# Mutational analysis of a minibinder against a FAS1-like dehydratase domain

The target is a FAS1-like dehydratase domain-containing protein from Actinomycetes.

Target sequence: MALNVACVGKSYPPSEPYEVGREKIWEFANAIRDPNPVYRDPEAARAHGHPDVIAPPSFPMVISLEAERQVVYDPELGARDQVRFVHREQRFAYRRPIRAGDVLTVTVSIAAIDIIGDNDVITFESRIDAGGDEHVCTAKSTFVMFDPERKGEPAP

Starting binder sequence: GRRVVYRVRVTRTFYRDGDGLVLDLVIRADEVRFSDEDVDPDEADYSAFNQAAAFADESESTEDAELVFEMDDDDEPFISPLGFAARRV

Co-folded model of the target and the binder:
Amino acid sequence: MALNVACVGKSYPPSEPYEVGREKIWEFANAIRDPNPVYRDPEAARAHGHPDVIAPPSFPMVISLEAERQVVYDPELGARDQVRFVHREQRFAYRRPIRAGDVLTVTVSIAAIDIIGDNDVITFESRIDAGGDEHVCTAKSTFVMFDPERKGEPAP
Amino acid sequence: GRRVVYRVRVTRTFYRDGDGLVLDLVIRADEVRFSDEDVDPDEADYSAFNQAAAFADESESTEDAELVFEMDDDDEPFISPLGFAARRV
Repeated sequence: MALNVACVGKSYPPSEPYEVGREKIWEFANAIRDPNPVYRDPEAARAHGHPDVIAPPSFPMVISLEAERQVVYDPELGARDQVRFVHREQRFAYRRPIRAGDVLTVTVSIAAIDIIGDNDVITFESRIDAGGDEHVCTAKSTFVMFDPERKGEPAP
Repeated sequence: GRRVVYRVRVTRTFYRDGDGLVLDLVIRADEVRFSDEDVDPDEADYSAFNQAAAFADESESTEDAELVFEMDDDDEPFISPLGFAARRV
């Protein structure tokens, strides 16, 4: 059972705009236990050349995973309901940091579908823009697909 | 919900690529299992995903972690430590 490789290159509509607030930056930094003051203190951020607090480099997961979930539910892709996607690799490539006050949109495409060992491997690519037209970050998410029913046990 | 135990090795690389900055995370799962144990997810150690040198100096590190989180939706397709960190109410 393989994902539909014809979906490679398929792009999805941009997300609804997301305004980056200082509080969400704090919540995310706390969740990953990153104590860096540039995520919390505007004076510390300014001392490092930023106009306001910045988000940790992995912060785009706050908005990109929801967009990726919608892709996984695309009937054309052919993912069965029982499959799960295990996070294997994540890349964020920045033109500049995300900062409080940015209004972001995420545009997801399917960059690759491969087979590694016995598993399908899917790579999403997300373009993250501020203000609708400033490219800030490209995210790539790689997941290994597992079908729990394929592990030699029939479904009940 | 069900509890998920996720034993991983995370390699975290922060480097420059031309004028831009890149964070690359490689997550190698040694074990993913469901557990009925009463493990407190708030006591899980997510320091393997700490990005303390963000946008500053280049670095590379590899850390082992055992993560526990609660699956609160039977329809959730993603098993992701970063996804757990990104979730909020």

All structures and outcomes below are computational predictions, untested by experiment.

## Variant 1

Judged against the starting binder, F55W, L82F and A85L confer improved predicted binding. In a binder loop, Trp55 keeps target Tyr94 and Pro97 but exchanges Ile54 and Pro57 for His50 and Arg96. In the binder helix, Phe82 retains leucine's contacts with target Met61, His87 and Gln90, while Leu85 packs against target Phe28, Ala31 and Ile32, which alanine only grazes. The binder's second strand also slides, so that Leu23 replaces Leu21 opposite target Tyr94. Greater hydrophobic burial may explain the gain, although no mutation is isolated. This variant becomes the reference.

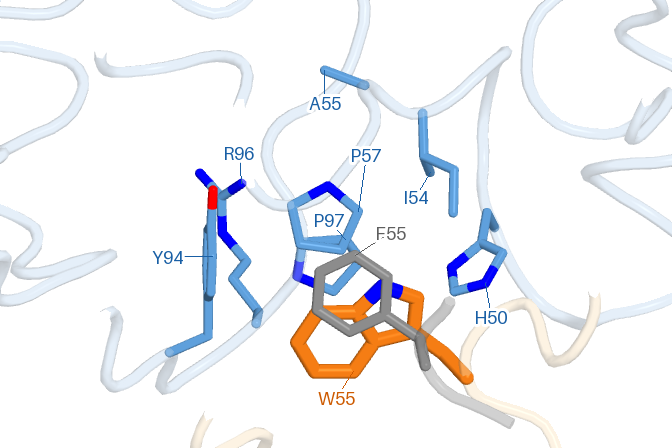
F55W near target His50, Tyr94, Arg96 and Pro97, with the old side chain gray, the new one orange and target residues blue. Dashes in these pictures mark polar contacts in a single prediction; the text follows the consensus of the predictions, so the two can differ.

## Variant 2

Incorporating L25Y, A53I and S80E is predicted to reduce affinity sharply. No reliable pose emerges. In the reference, strand residue Leu25 packs against target Pro57 and Phe92, and loop residue Ser80 hydrogen-bonds to target His87. Either site may lack room for a larger side chain.

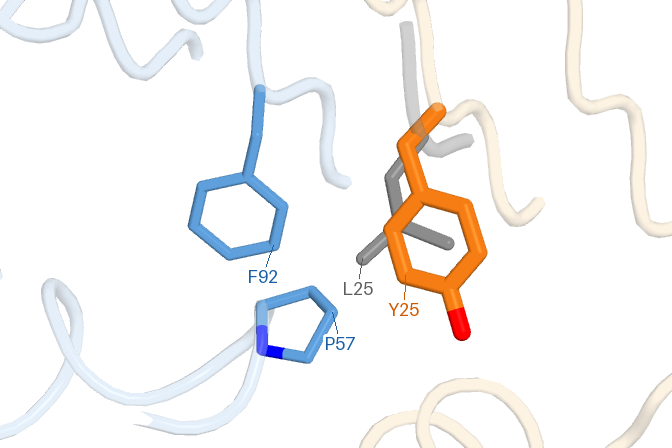
L25Y beside target Pro57 and Phe92.

## Variant 3

For the binder carrying D24N, F82N and R88G, predicted association is disfavored relative to the reference. Neutralizing strand residue Asp24 removes its salt bridge to target Arg91, and the small, polar Asn82 only brushes target Met61 and its neighbors. Both losses could contribute, and the binder shifts position.

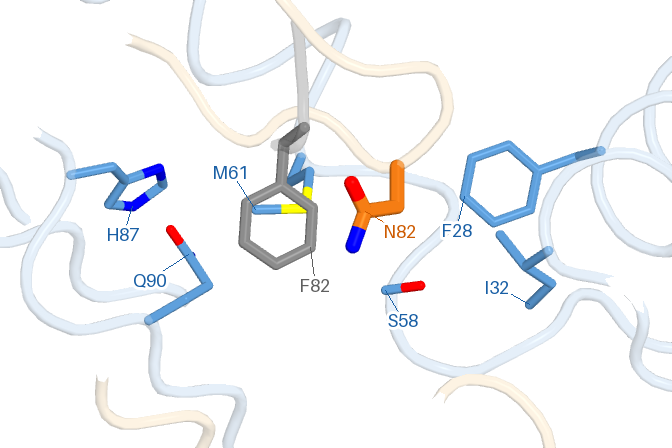
F82N among target Ser58, Met61, His87 and Gln90.

## Variant 4

In the presence of A29V, E43P and L85D, modelled binding appears essentially unaffected. Strand residue Val29 preserves alanine's backbone pairing with target Arg88. Asp85 gives up leucine's hydrophobic contacts, while loop residue Pro43 newly rests against target Arg33. Either Leu85 contributes little or its loss is offset. The reference is retained.

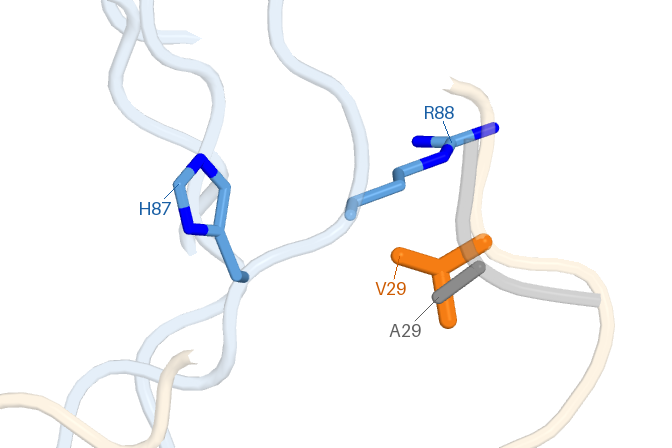
A29V beside target His87 and Arg88.

## Variant 5

Judged against the reference, L25D, W55I, P77Y and S80H confer greatly diminished predicted binding. The complex cannot be placed with confidence. Asp25 would bring a charge to nonpolar target Pro57 and Phe92, a plausible penalty, but the same variant alters the binder side chains facing target Tyr94, Val72 and His87.

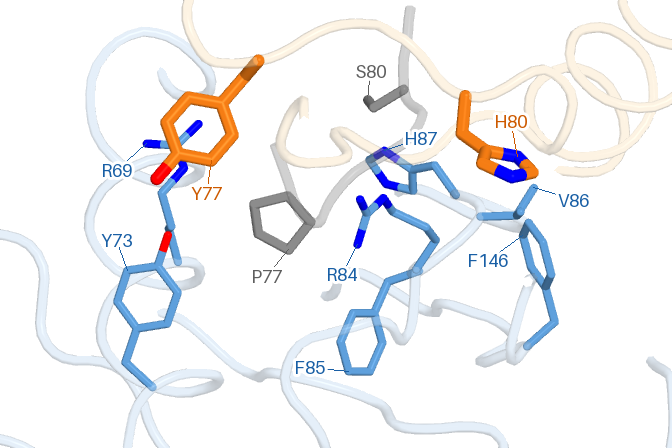
P77Y and S80H near target Tyr73, Phe85 and His87, with the variant overlaid on the earlier pose.

## Variant 6

Incorporating D42A, A44P, W55F and P77E is expected to reduce affinity. Loop residue Pro44 loses alanine's backbone hydrogen bond to target Arg33, and Phe55 reverts to its starting contacts. Glu77, also in a loop, hydrogen-bonds to target Tyr73 but abandons proline's packing against Arg69 and Val72. The new polar contact apparently cannot cover these losses.

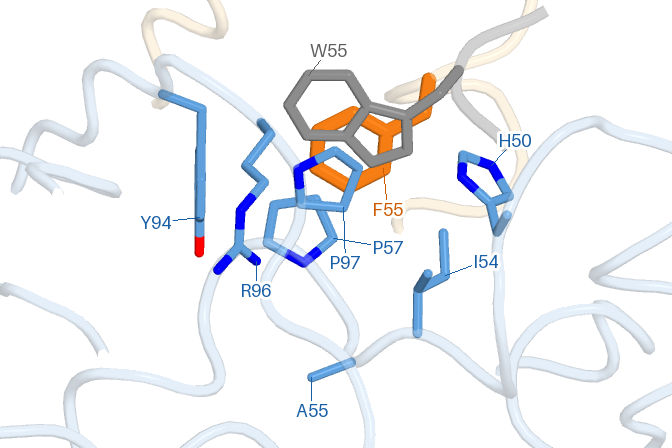
W55F among target His50, Ile54, Pro57, Tyr94 and Pro97.

## Variant 7

For the binder carrying V26K, A29K, A54V and F78H, predicted association is strongly disfavored. In the reference, loop residue Phe78 nestles among target Leu65, Glu68, Arg69, Val72, Phe85 and Phe143. The more polar histidine makes no lasting contact, and the binder moves. Strand residue Lys26 gains a salt bridge to target Glu89, but the vacated, largely hydrophobic pocket probably matters more.

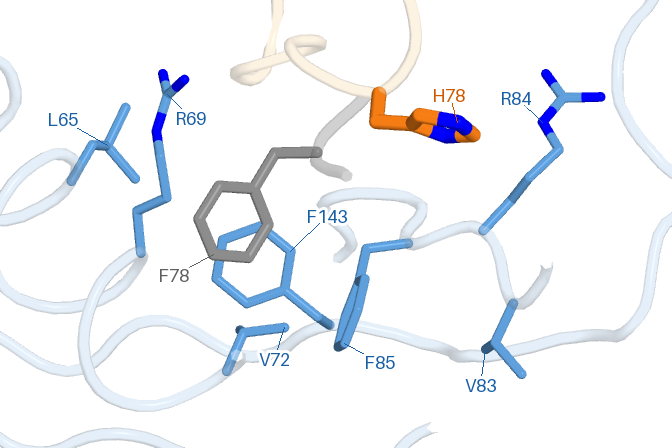
F78H with target Leu65, Val72, Phe85 and Phe143.

## Variant 8

In the presence of L23A, R28F and Y46F, modelled binding appears diminished. On the binder strand, Ala23 still pairs with target Tyr94 but no longer reaches Pro57, and Phe28 cannot form arginine's salt bridge to target Glu89. Loop residue Phe46 loosens from target Ile32. Side chains thus seem to matter even where backbone pairing survives.

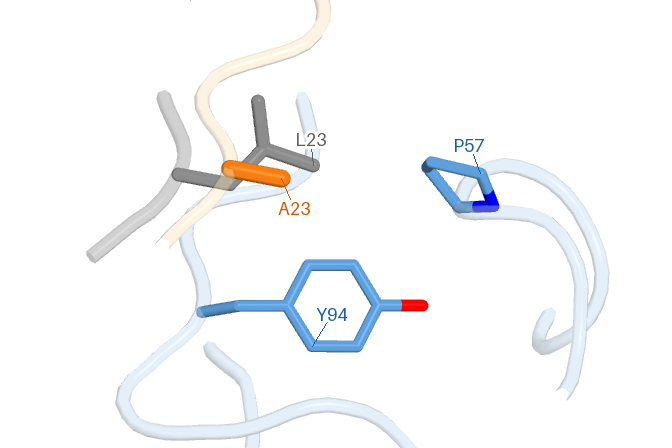
L23A beside target Pro57 and Tyr94.

## Variant 9

Judged against the reference, I27K, F49M and F78L confer much weaker predicted binding. Binder Lys27 keeps the backbone pairing with target Gln90, and Met49 still packs against target Ile32. Leu78, however, disengages from its pocket as the binder shifts, suggesting that hydrophobicity without the ring's size and shape is insufficient.

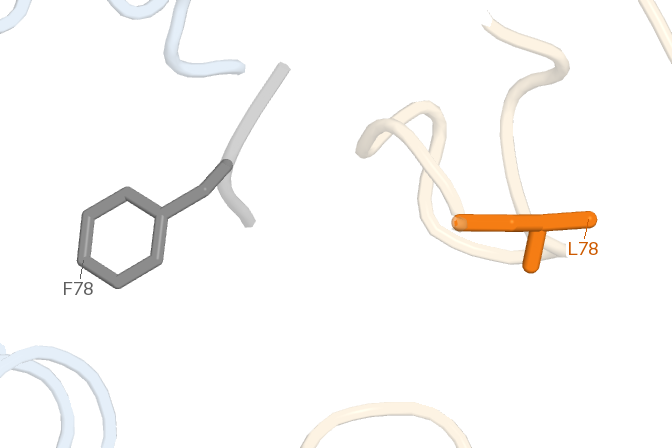
F78L, with the old binder overlaid on the new pose.

## Variant 10

Incorporating A29R, A52R, E76M and R88F is predicted to reduce affinity. Binder Arg29 leaves target Arg88, perhaps through charge repulsion, for the terminal Ala155 and Pro156. Loop residue Met76 loses glutamate's salt bridge to target Arg69. Although binder Phe88 gains packing against target Glu27 and Ala31, the pose changes and Leu23 unpairs from target Tyr94.

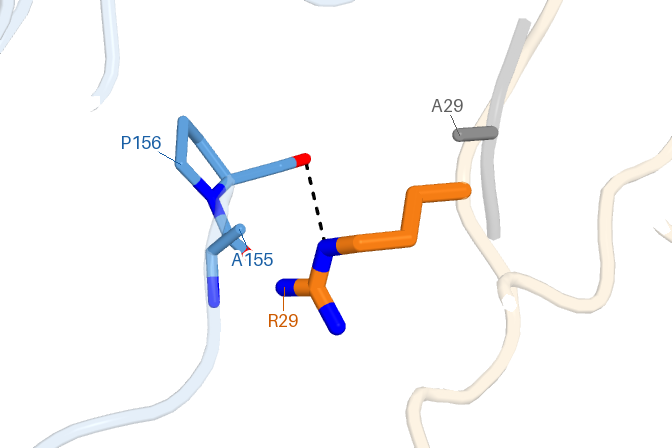
A29R near target Ala155 and Pro156, with the old binder overlaid on the new pose.

## Variant 11

For the binder carrying Y6S, L21R and A54Y, predicted association is on par with the reference. Ser6, on the first strand, gives up tyrosine's hydrogen bond and packing at target His87, so these appear dispensable. Binder positions 21 and 54 remain peripheral. The reference is unchanged.

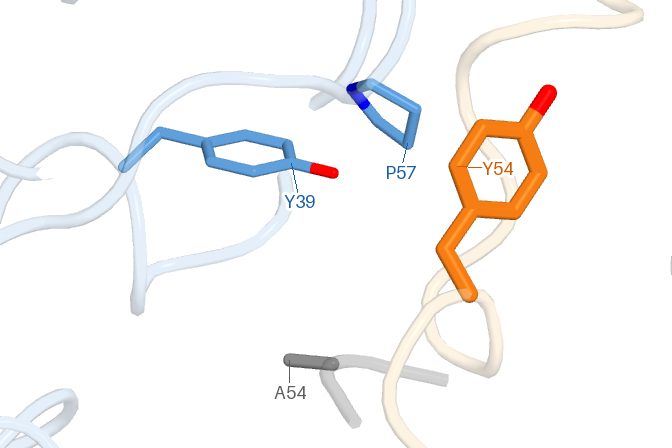
A54Y near target Tyr39 and Pro57, with the old binder overlaid on the new pose.

## Variant 12

In the presence of D24N, A44R, A54S and G83A, modelled binding appears diminished. Binder Asn24 trades the salt bridge with target Arg91 for a hydrogen bond to Glu89, and Arg44 loses the backbone bond to target Arg33. The strand slips back toward its starting register, hinting that Asp24 helps hold the alignment.

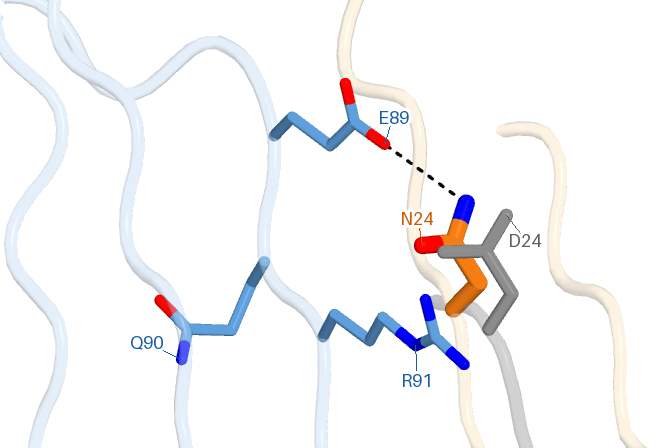
D24N beside target Glu89, Gln90 and Arg91, with the old binder overlaid on the new pose.

## Variant 13

Judged against the reference, I27Y, Y46R, D74N and L85R confer greatly diminished predicted binding. No dependable pose is obtained. Arginines replace binder Tyr46 and Leu85, which both cover nonpolar target Ile32 close to the positive Arg33. Since variant 4 tolerates aspartate at 85, losing leucine is unlikely to be the whole explanation.

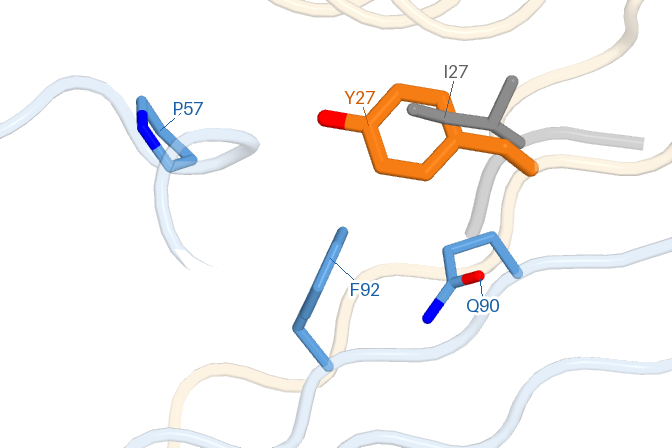
I27Y near target Pro57, Gln90 and Phe92.

## Variant 14

Incorporating V32I, Q51N, P77L and V89L is predicted to boost affinity. Leu77 keeps the backbone pairing with target Phe85 and packing against Val72, exchanging Arg69 for the rings of Tyr73 and Phe85. The binder's terminal Leu89 additionally reaches target Val62, loop residue Asn51 adds target Pro57, and strand residue Ile32 moves from target Val86 to Arg88. Broader nonpolar contact may underlie the gain, which cannot be assigned to one mutation. This variant becomes the reference.

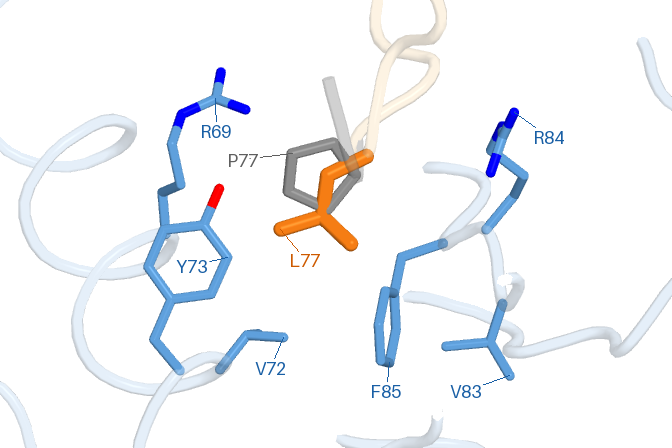
P77L among target Arg69, Val72, Tyr73 and Phe85.

## Variant 15

For the binder carrying V26N, N50A and G83A, predicted association is strongly disfavored. Asn26, less suited to a strand than valine, loses its packing against target Glu89 and Arg91, while loop residue Ala50 moves from target Asp34 to Ile32. The strand slips again, as in variant 12, which shares G83A. A methyl group facing target Leu65 might therefore contribute.

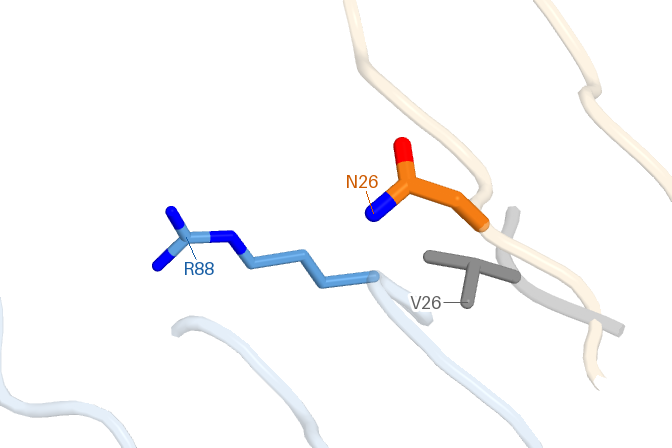
V26N near target Arg88, with the old binder overlaid on the new pose.

## Variant 16

In the presence of F49W, D75H, E76Q and F78E, modelled binding appears diminished. Binder Trp49 adds contact with target Ser58, and Gln76 keeps its backbone bond to target Arg84. Glu78 retains packing only with target Phe143 and lies near the like-charged Glu68, making it the likeliest cause.

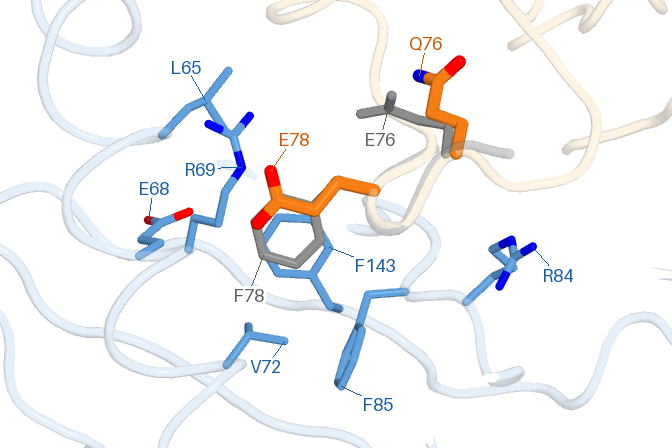
F78E and E76Q near target Glu68, Arg84 and Phe143.

## Variant 17

Judged against the reference, V22Q, Y46I and D75Y confer much weaker predicted binding. Binder Gln22 still packs against target Arg95, Ile46 moves from target Ile32 to Arg33, and Tyr75 scarcely engages. The binder shifts, separating Trp55 from target His50, but the local changes do not readily explain so large a decline.

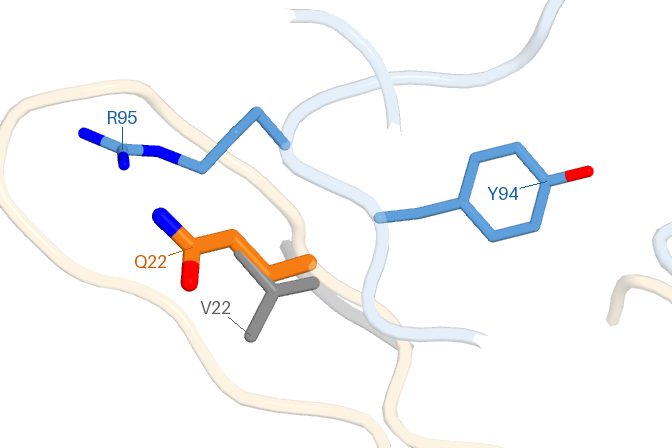
V22Q beside target Tyr94 and Arg95.

## Variant 18

Incorporating F78G, F82Y and R87A is expected to reduce affinity. Binder Tyr82 preserves phenylalanine's contacts, and Ala87 removes a positive charge near target Arg69. Gly78, however, has no side chain to fill the pocket, which probably outweighs that relief.

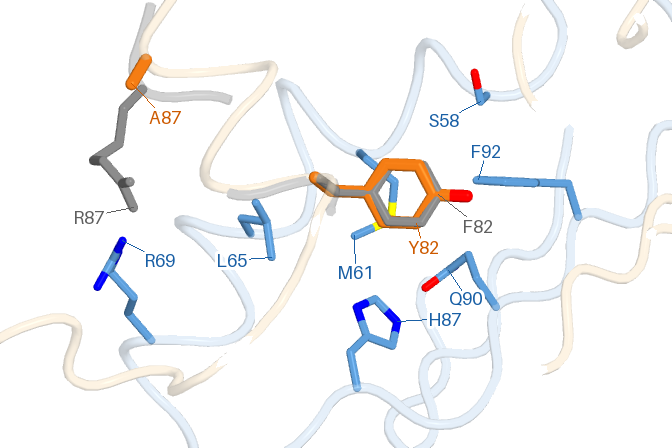
F82Y and R87A near target Met61, Arg69, His87 and Gln90.

## What the predictions favor

The best design overall is variant 14, which carries V32I, Q51N, F55W, P77L, L82F, A85L and V89L and is predicted to bind far better than the starting binder.

Final binder sequence: GRRVVYRVRVTRTFYRDGDGLVLDLVIRADEIRFSDEDVDPDEADYSAFNNAAAWADESESTEDAELVFEMDDDDELFISPFGFLARRL

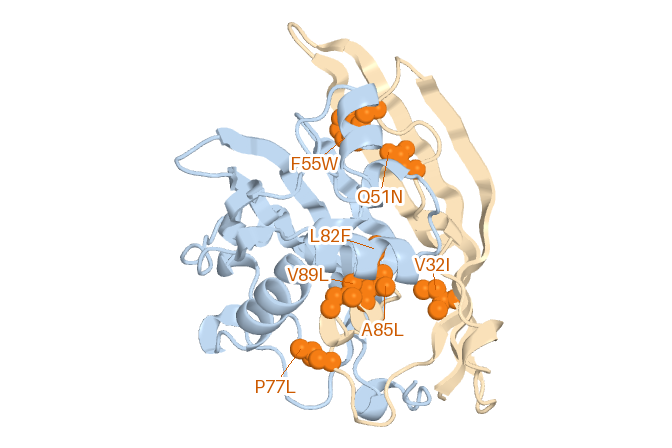
The final complex, with the target pale blue, the binder pale orange and side chains that differ from the start as orange spheres.

Because mutations arrive in groups, individual preferences are inferences. The most consistent is phenylalanine at binder position 78, in the pocket formed by target Leu65, Val72, Phe85 and Phe143. Every variant replacing it fares worse.

The predictions also favor a binder strand paired with target Arg88 to Tyr94. It carries nonpolar Leu23, Leu25 and Val26, with Asp24 and Arg28 complementing target Arg91 and Glu89. Around this core, the favored binder side chains are Trp55 against target Tyr94 and Pro97, Leu77 against target Val72 and Tyr73, Phe82 against target Met61, and Leu89 against target Phe28 and Val62. Binder Tyr46, Phe49 and the more replaceable Leu85 cover target Ile32.

Binder positions 6, 21 and 54 appear tolerant. The predictions argue against emptying or charging the Phe78 pocket, removing the strand's salt bridges, and enlarging binder Ser80 or Gly83.